# Substitutions in a minibinder against a spider t-SNARE protein

A leucine on the target's helical face lies beneath a tyrosine, a phenylalanine and a leucine of the binder, with charged residues nearby. The target is a t-SNARE coiled-coil homology domain-containing protein from Araneus ventricosus, possibly just one domain of it, and the 64-residue minibinder meets it with two helices and their connecting loop.

Target sequence: MSVDETIDRNRRNRGVVTAAVTNVIKSVEAEFAKEVSDIEVLQDKLNILVKRETDLQTLDETINGQIKLVELEKEVEHELEYGDSIIRCKGKIRRFIDKQRCSNVNAAVITRQINNKKIA

Starting design: SEVEEAEDAVRDALIRRLERYIDEVIESGDEDDADDLKDQVEFLRKKRARLRVLLARAKAKEAQ

A model of the two together, with the target as the first chain:
Amino acid sequence: MSVDETIDRNRRNRGVVTAAVTNVIKSVEAEFAKEVSDIEVLQDKLNILVKRETDLQTLDETINGQIKLVELEKEVEHELEYGDSIIRCKGKIRRFIDKQRCSNVNAAVITRQINNKKIA
Amino acid sequence: SEVEEAEDAVRDALIRRLERYIDEVIESGDEDDADDLKDQVEFLRKKRARLRVLLARAKAKEAQ
């Protein structure tokens, strides 16, 4: 297999992964658009994003080492766009999950404070 | 030799652009998104490190 054929295959493989990432990001946005978002669904999507991010990093490193120098700048710019999109989406999910956990902890703390006053 | 120097200059210019972008991301970072900022900077630093490896390989090959 020629060097050009190997690069084309790696780019096609990355295209499949980036399409899957785009679809997951859209499904995360759709879940947040619901009146009540399902935390378990969002956790599953977060896990998928983390795996796809790792896959993309490996593919990007391989492709960057194979392509012509004139193409490298455009390639890196494309990689930064996807990297930023993934980071923003993961952050949104994590903040939502943390907010739900914080609300539950605060309710438990208030209940314990009320019970402590009854004992005293 | 001139071609090799020009290619190395292009690689070095790309590294410097990325360094500038990292500085801009840090300067413009929103405190409410501190974890996102940390992840973004780490991602960018990994990209910079990879580009530096590619440049070092090119320079080593030129010395042969």

All structures and outcomes here are computed, and none has been tested by experiment. Every substitution is in the binder, and each candidate is built on the running best, initially the starting design.

## p.Arg17Leu and p.Leu54Gly

Problem: Is this candidate predicted to gain or lose affinity relative to the running best?

Solution: It loses predicted affinity and is dropped. In helix 1, Arg17 forms salt bridges with target Glu73 and Glu77; in helix 2, Leu54 rests on target Asn64. Leucine lacks the charge and glycine lacks a side chain, so either could matter. No reliable pose emerges.

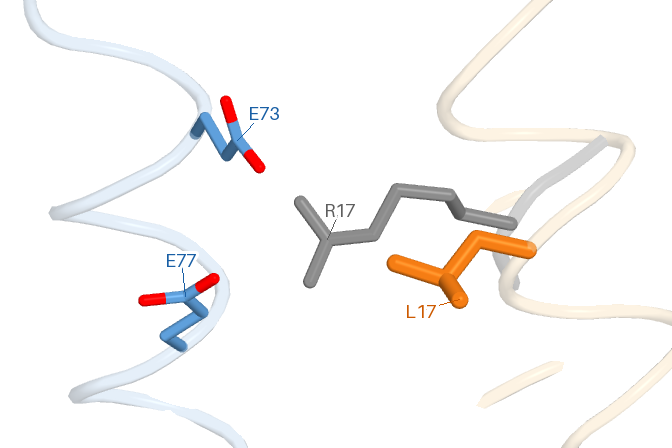
p.Arg17Leu is overlaid on the earlier pose near target Glu73 and Glu77, with the old side chain gray, the new one orange and target residues blue. Only one of the repeated predictions is pictured each time, with dashes for its possible hydrogen bonds; the discussion ignores those that don't recur across predictions.

## p.Leu14Val

Problem: Is this a stronger or weaker predicted binder than the running best?

Solution: Neither; it is modelled as about equivalent and is not kept. Valine, like the leucine before it in helix 1, lies against target Leu72 and Glu73. A smaller hydrophobic side chain apparently suffices.

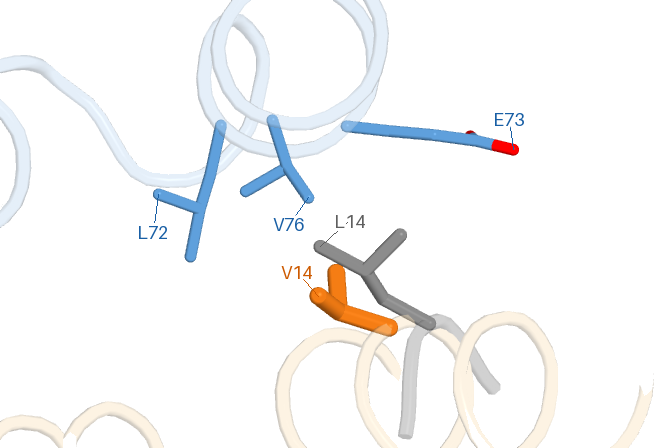
p.Leu14Val is shown with target Leu72, Glu73 and Val76.

## p.Asp33Glu and p.Leu51Phe

Problem: Is predicted binding better, worse or the same?

Solution: Worse, so the running best stays. Loop residue Asp33 pairs with target Arg95, and Leu51 in helix 2 touches target Leu72. Both replacements are larger and may fit poorly, but the pose is too uncertain to tell.

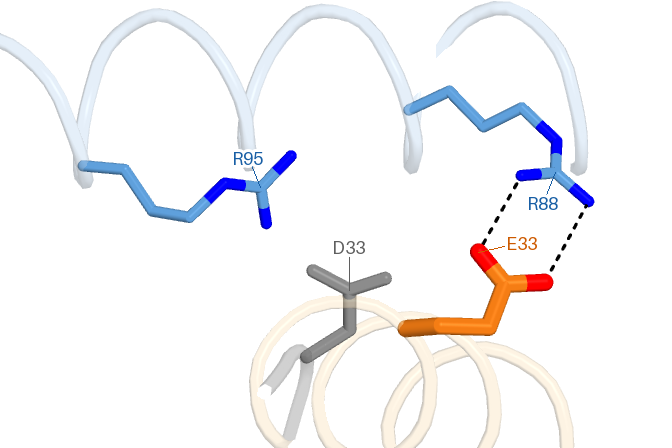
p.Asp33Glu is shown with target Arg88 and Arg95.

## p.Tyr21Glu and p.Phe43Met

Problem: Does modelled affinity rise or fall?

Solution: It falls, and the pair is discarded. Tyr21 in helix 1 covers target Leu80 and hydrogen-bonds to target Asp84, while Phe43 in helix 2 spans target Leu80, Gly83 and Ile87. No dependable pose remains. Losing both rings, and adding an acid near target Asp84, could explain this.

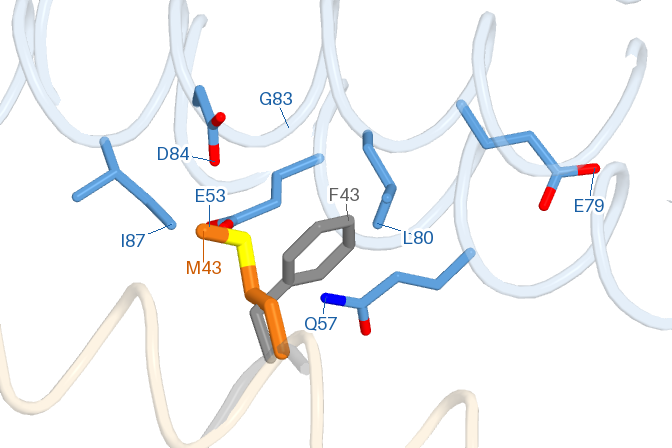
p.Phe43Met is overlaid on the earlier pose near target Leu80, Gly83 and Ile87.

## p.Asp39Arg and p.Phe43Tyr

Problem: Should we expect a stronger binder or a weaker one?

Solution: A weaker one is predicted, and it is set aside. Asp39 in helix 2 touches target Ile87 and pairs with target Arg94, which an arginine would probably repel. Tyrosine adds a hydroxyl to a ring on a largely nonpolar patch. The candidate cannot be placed with confidence.

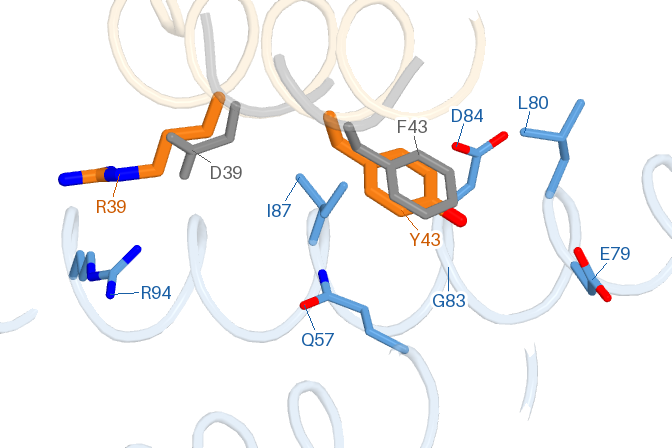
p.Phe43Tyr and p.Asp39Arg are shown with target Leu80, Ile87 and Arg94.

## p.Leu14Met and p.Arg17Val

Problem: Is this pair computed to bind better, worse or the same?

Solution: Worse; neither is kept, and the pose is uncertain. Methionine could plausibly cover target Leu72 as Leu14 does, but valine cannot replace the Arg17 salt bridges to target Glu73 and Glu77. The charge loss is the likelier cause, though it is not isolated here.

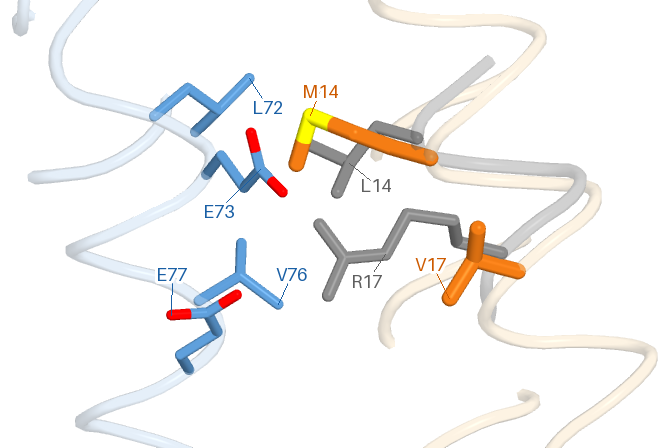
p.Leu14Met and p.Arg17Val are overlaid on the earlier pose near target Leu72, Glu73 and Glu77.

## p.Lys47Asn and p.Leu51Val

Problem: Is affinity predicted to be gained or lost?

Solution: Lost, leaving the running best unchanged. Lys47 in helix 2 bridges target Asp60 and Glu79, a job for which asparagine seems too short and lacks the charge. Valine may also fall short of target Leu72, which Leu51 reaches. No trustworthy pose is found.

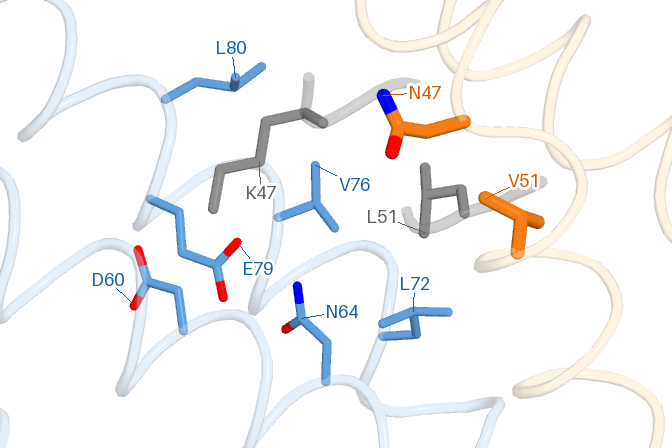
p.Lys47Asn and p.Leu51Val are overlaid on the earlier pose near target Asp60, Leu72 and Glu79.

## p.Asp33Glu

Problem: On its own, does this make a stronger or weaker predicted binder?

Solution: A weaker one in the model, so Asp33 stays. Glutamate keeps the charge that pairs with target Arg95, yet the pose becomes unreliable. Side-chain length or loop shape may matter, and this substitution could by itself account for the earlier result with p.Leu51Phe.

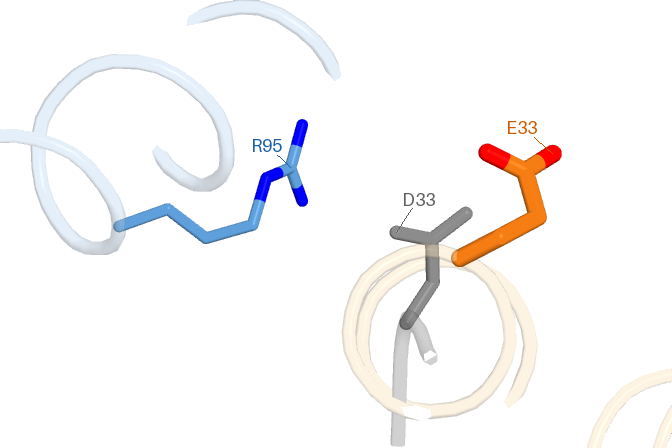
p.Asp33Glu is shown with target Arg95.

## p.Arg17Gln

Problem: Is modelled binding better, worse or the same?

Solution: Worse, and Arg17 is retained. Glutamine is polar but cannot form salt bridges with target Glu73 and Glu77, and no convincing pose results. This single change suggests that the position needs its positive charge.

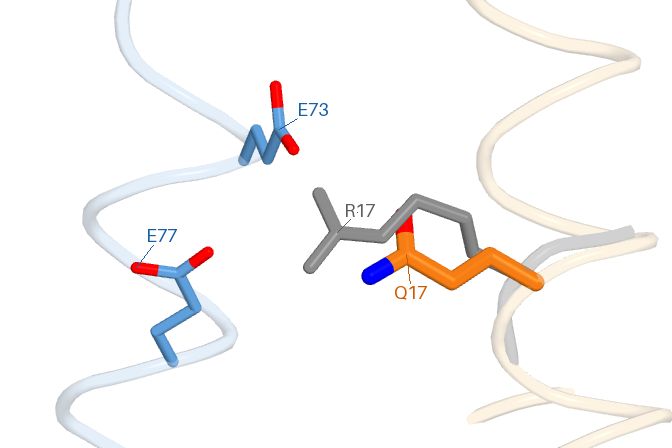
p.Arg17Gln is shown with target Glu73 and Glu77.

## p.Leu14Phe and p.Asp33Leu

Problem: Does this candidate gain or lose predicted affinity?

Solution: It loses predicted affinity and is dropped. Leucine cannot make the Asp33 salt bridge to target Arg95, and phenylalanine may crowd target Leu72 and Glu73, where Leu14 sits. With the pose unresolved, neither explanation is confirmed.

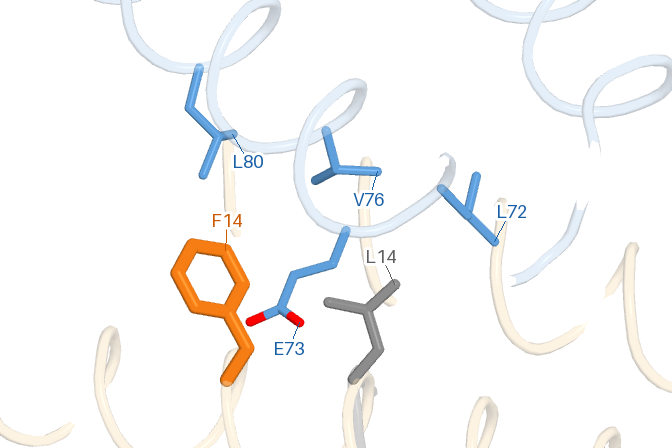
p.Leu14Phe is overlaid on the earlier pose near target Leu72 and Glu73.

## p.Arg17Tyr and p.Phe43Asn

Problem: Which describes the prediction, stronger or weaker?

Solution: Weaker, so both are discarded. Tyrosine removes the charge facing target Glu73 and Glu77, and small, polar asparagine seems a poor cover for target Leu80 and Ile87. The model settles on no clear pose.

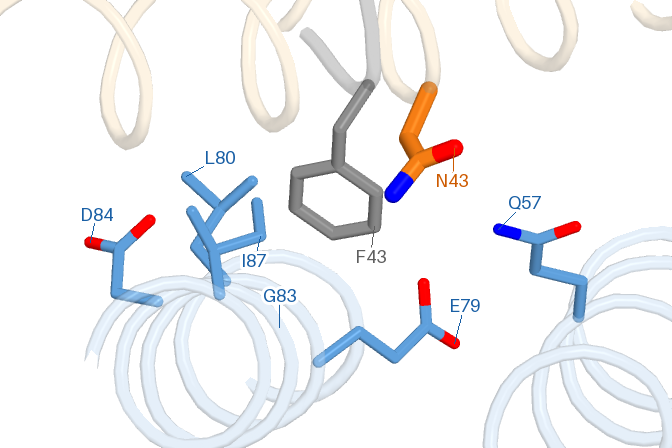
p.Phe43Asn is overlaid on the earlier pose near target Leu80, Gly83 and Ile87.

## p.Glu7Ser

Problem: Is binding expected to be better, worse or the same?

Solution: About the same in the model, and Glu7 stays. Early in helix 1, Glu7 leans on target Leu69, which serine only grazes. That contact appears to contribute little.

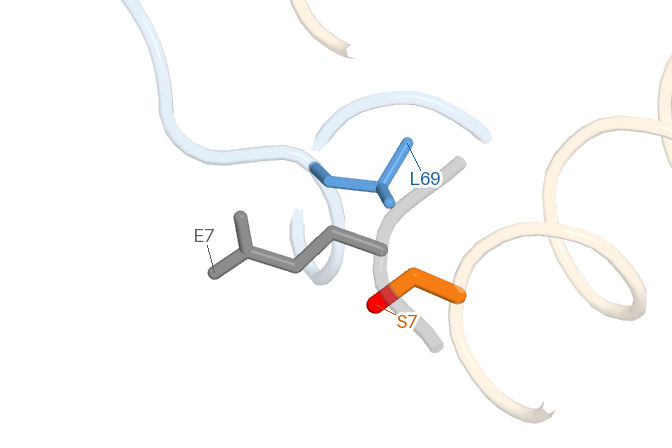
p.Glu7Ser is shown with target Leu69.

## p.Asp8Phe and p.Asp39Glu

Problem: Does computed affinity go up or down?

Solution: It goes up, and this becomes the running best. Position 8 in helix 1 makes no lasting target contact with either side chain. Glu39 keeps the contacts with target Ile87 and Arg94 and adds a salt bridge to target Lys90, despite approaching the like charge of target Glu53. Its longer reach may help, but the substitutions are not tested separately.

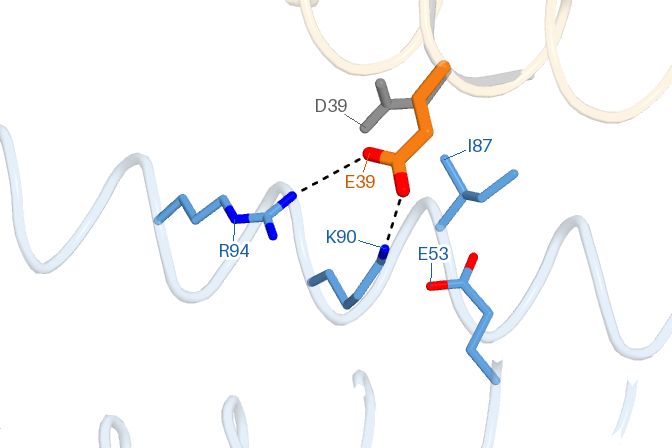
p.Asp39Glu is shown with target Glu53, Ile87, Lys90 and Arg94.

## p.Arg50Phe

Problem: Is this a stronger or weaker predicted binder?

Solution: A much stronger one in the model, and it is the new running best. Arg50 in helix 2 lies against target Glu61 and hydrogen-bonds to its backbone; Phe50 keeps only the packing. Binder Tyr21 also loses its hydrogen bond to target Asp84. A rigid ring may cover this surface better, though the contacts alone do not explain so large a gain.

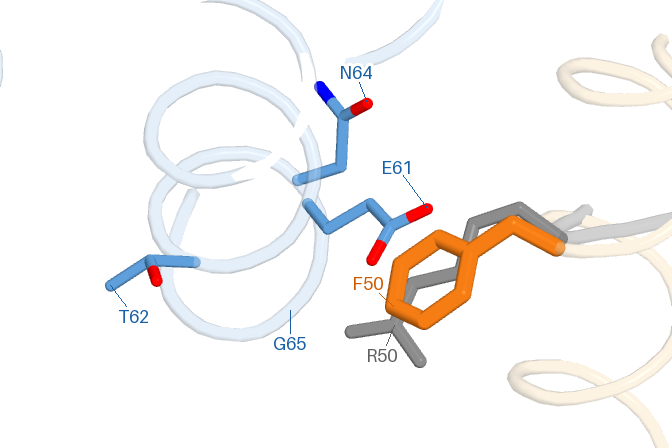
p.Arg50Phe is shown with target Glu61, Thr62, Asn64 and Gly65.

## p.Arg11Tyr and p.Leu51Met

Problem: Is predicted binding better, worse or the same?

Solution: About the same, so neither is adopted. In helix 1, Tyr11 keeps the Arg11 contact with target Leu69 and adds target Leu72. Leu51 by now only brushes target Leu72 and Val76, whereas Met51 rests on target Asn64. Binder Val10 loses target Leu69, so gains and losses may cancel.

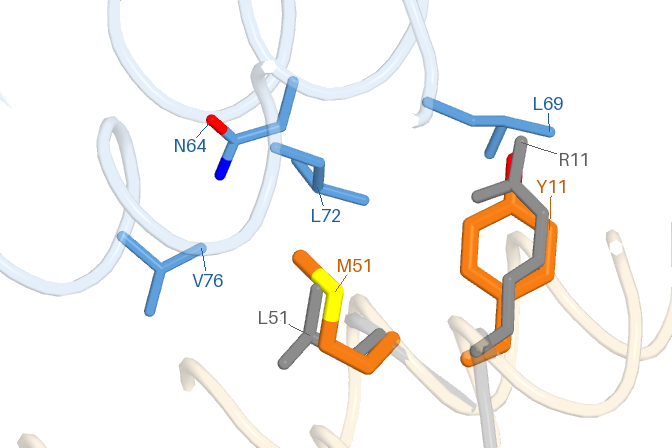
p.Arg11Tyr and p.Leu51Met are shown with target Asn64, Leu69, Leu72 and Val76.

## p.Leu14Lys and p.Leu54His

Problem: Does the model predict a gain or a loss of affinity?

Solution: A large loss, and the pair is rejected. Leu14 lies on target Leu72 and Glu73, and Leu54 on target Asn64 and Gly65. Charged or polar replacements probably suit these packing roles poorly, but there is no credible pose to inspect.

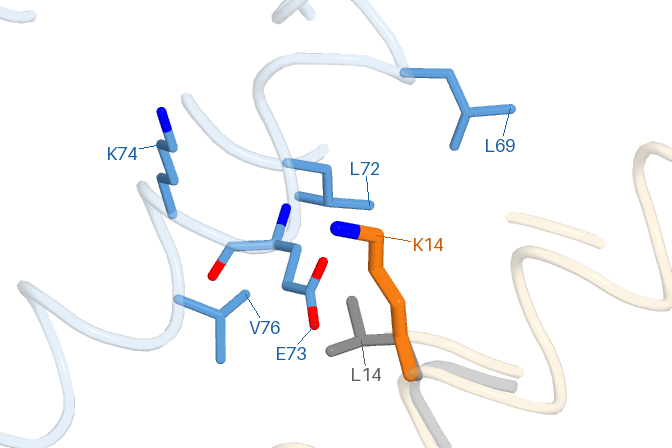
p.Leu14Lys is overlaid on the earlier pose near target Leu69, Leu72 and Glu73.

## p.Leu18Phe

Problem: Is a stronger or a weaker binder expected?

Solution: A much weaker one is predicted, so Leu18 stays. This helix 1 leucine scarcely reaches target Leu80, while phenylalanine presses on both target Val76 and Leu80. The added contact does not explain the loss; the ring may strain the surrounding packing.

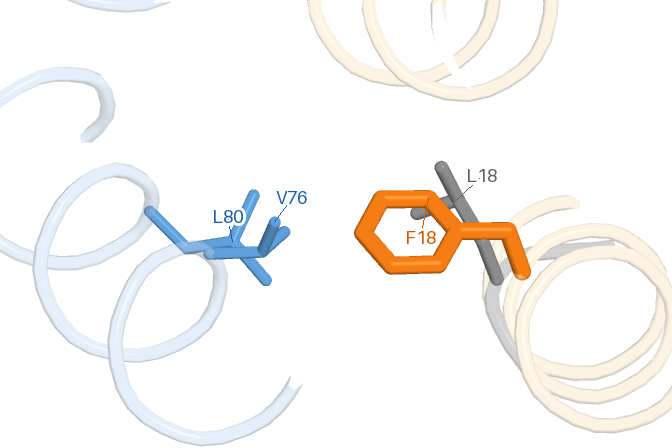
p.Leu18Phe is shown with target Val76 and Leu80.

## p.Asp36Val and p.Lys46Arg

Problem: Is computed binding better, worse or the same?

Solution: Better, and both helix 2 substitutions join the running best. Val36 gives up the Asp36 salt bridge to target Arg95 and lightly touches target Ile87 and Gly91. Arg46, like Lys46, only skims target Gln57. A new salt bridge between binder loop residue Glu31 and target Arg88 may compensate, but neither substitution can be credited alone.

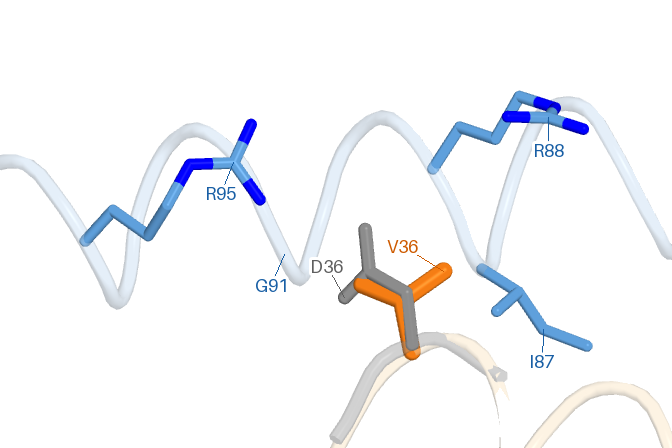
p.Asp36Val is shown with target Ile87, Arg88, Gly91 and Arg95.

## p.Asp35Arg and p.Phe43Leu

Problem: Does predicted affinity rise or fall?

Solution: It falls sharply, and the running best stands. In helix 2, Asp35 has no steady partner, whereas Arg35 pairs with target Asp98. Leu43 touches target Leu80, Gly83 and Ile87, just as Phe43 does. These contacts leave the loss unexplained, though leucine may fill the patch less fully.

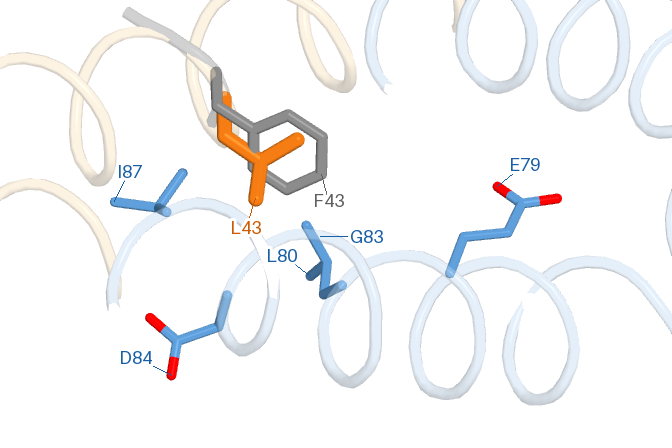
p.Phe43Leu is shown with target Leu80, Gly83 and Ile87.

## What the predictions favor

The best design carries p.Asp8Phe, p.Asp36Val, p.Asp39Glu, p.Lys46Arg and p.Arg50Phe. It is predicted to bind far better than the start, with a confidently modelled interface.

Final design: SEVEEAEFAVRDALIRRLERYIDEVIESGDEDDADVLKEQVEFLRRKRAFLRVLLARAKAKEAQ

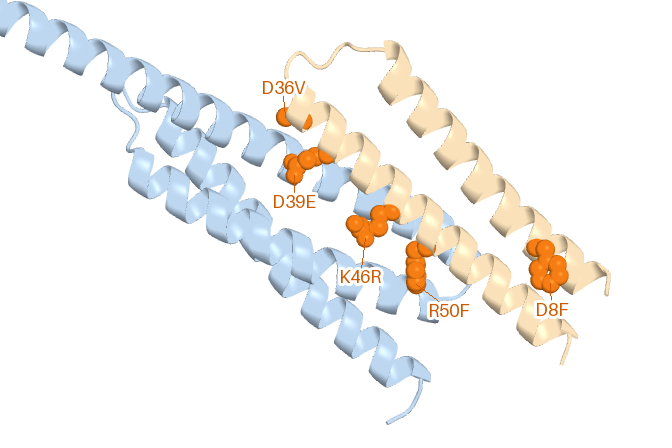
The final complex is shown with the target pale blue, the binder pale orange and the side chains that differ from the start as orange spheres.

The predictions favor hydrophobic packing flanked by matched charges. Binder Tyr21, Phe43 and Leu44 cover target Leu80, and every candidate replacing Phe43 fares worse, although each carries a second substitution. Position 14 accepts leucine or valine against target Leu72, and Leu54 covers target Asn64 and Gly65. The clearest single gain is phenylalanine at position 50, over target Glu61.

Among the charges, the predictions favor Arg17 facing target Glu73 and Glu77, Lys47 facing target Asp60 and Glu79, Asp33 facing target Arg95, and Glu39 facing target Lys90 and Arg94. Binder positions 7, 11 and 36 appear more tolerant. The changes to avoid are neutralizing Arg17, lengthening Asp33 and putting phenylalanine at position 18, where more contact comes with much weaker predicted binding.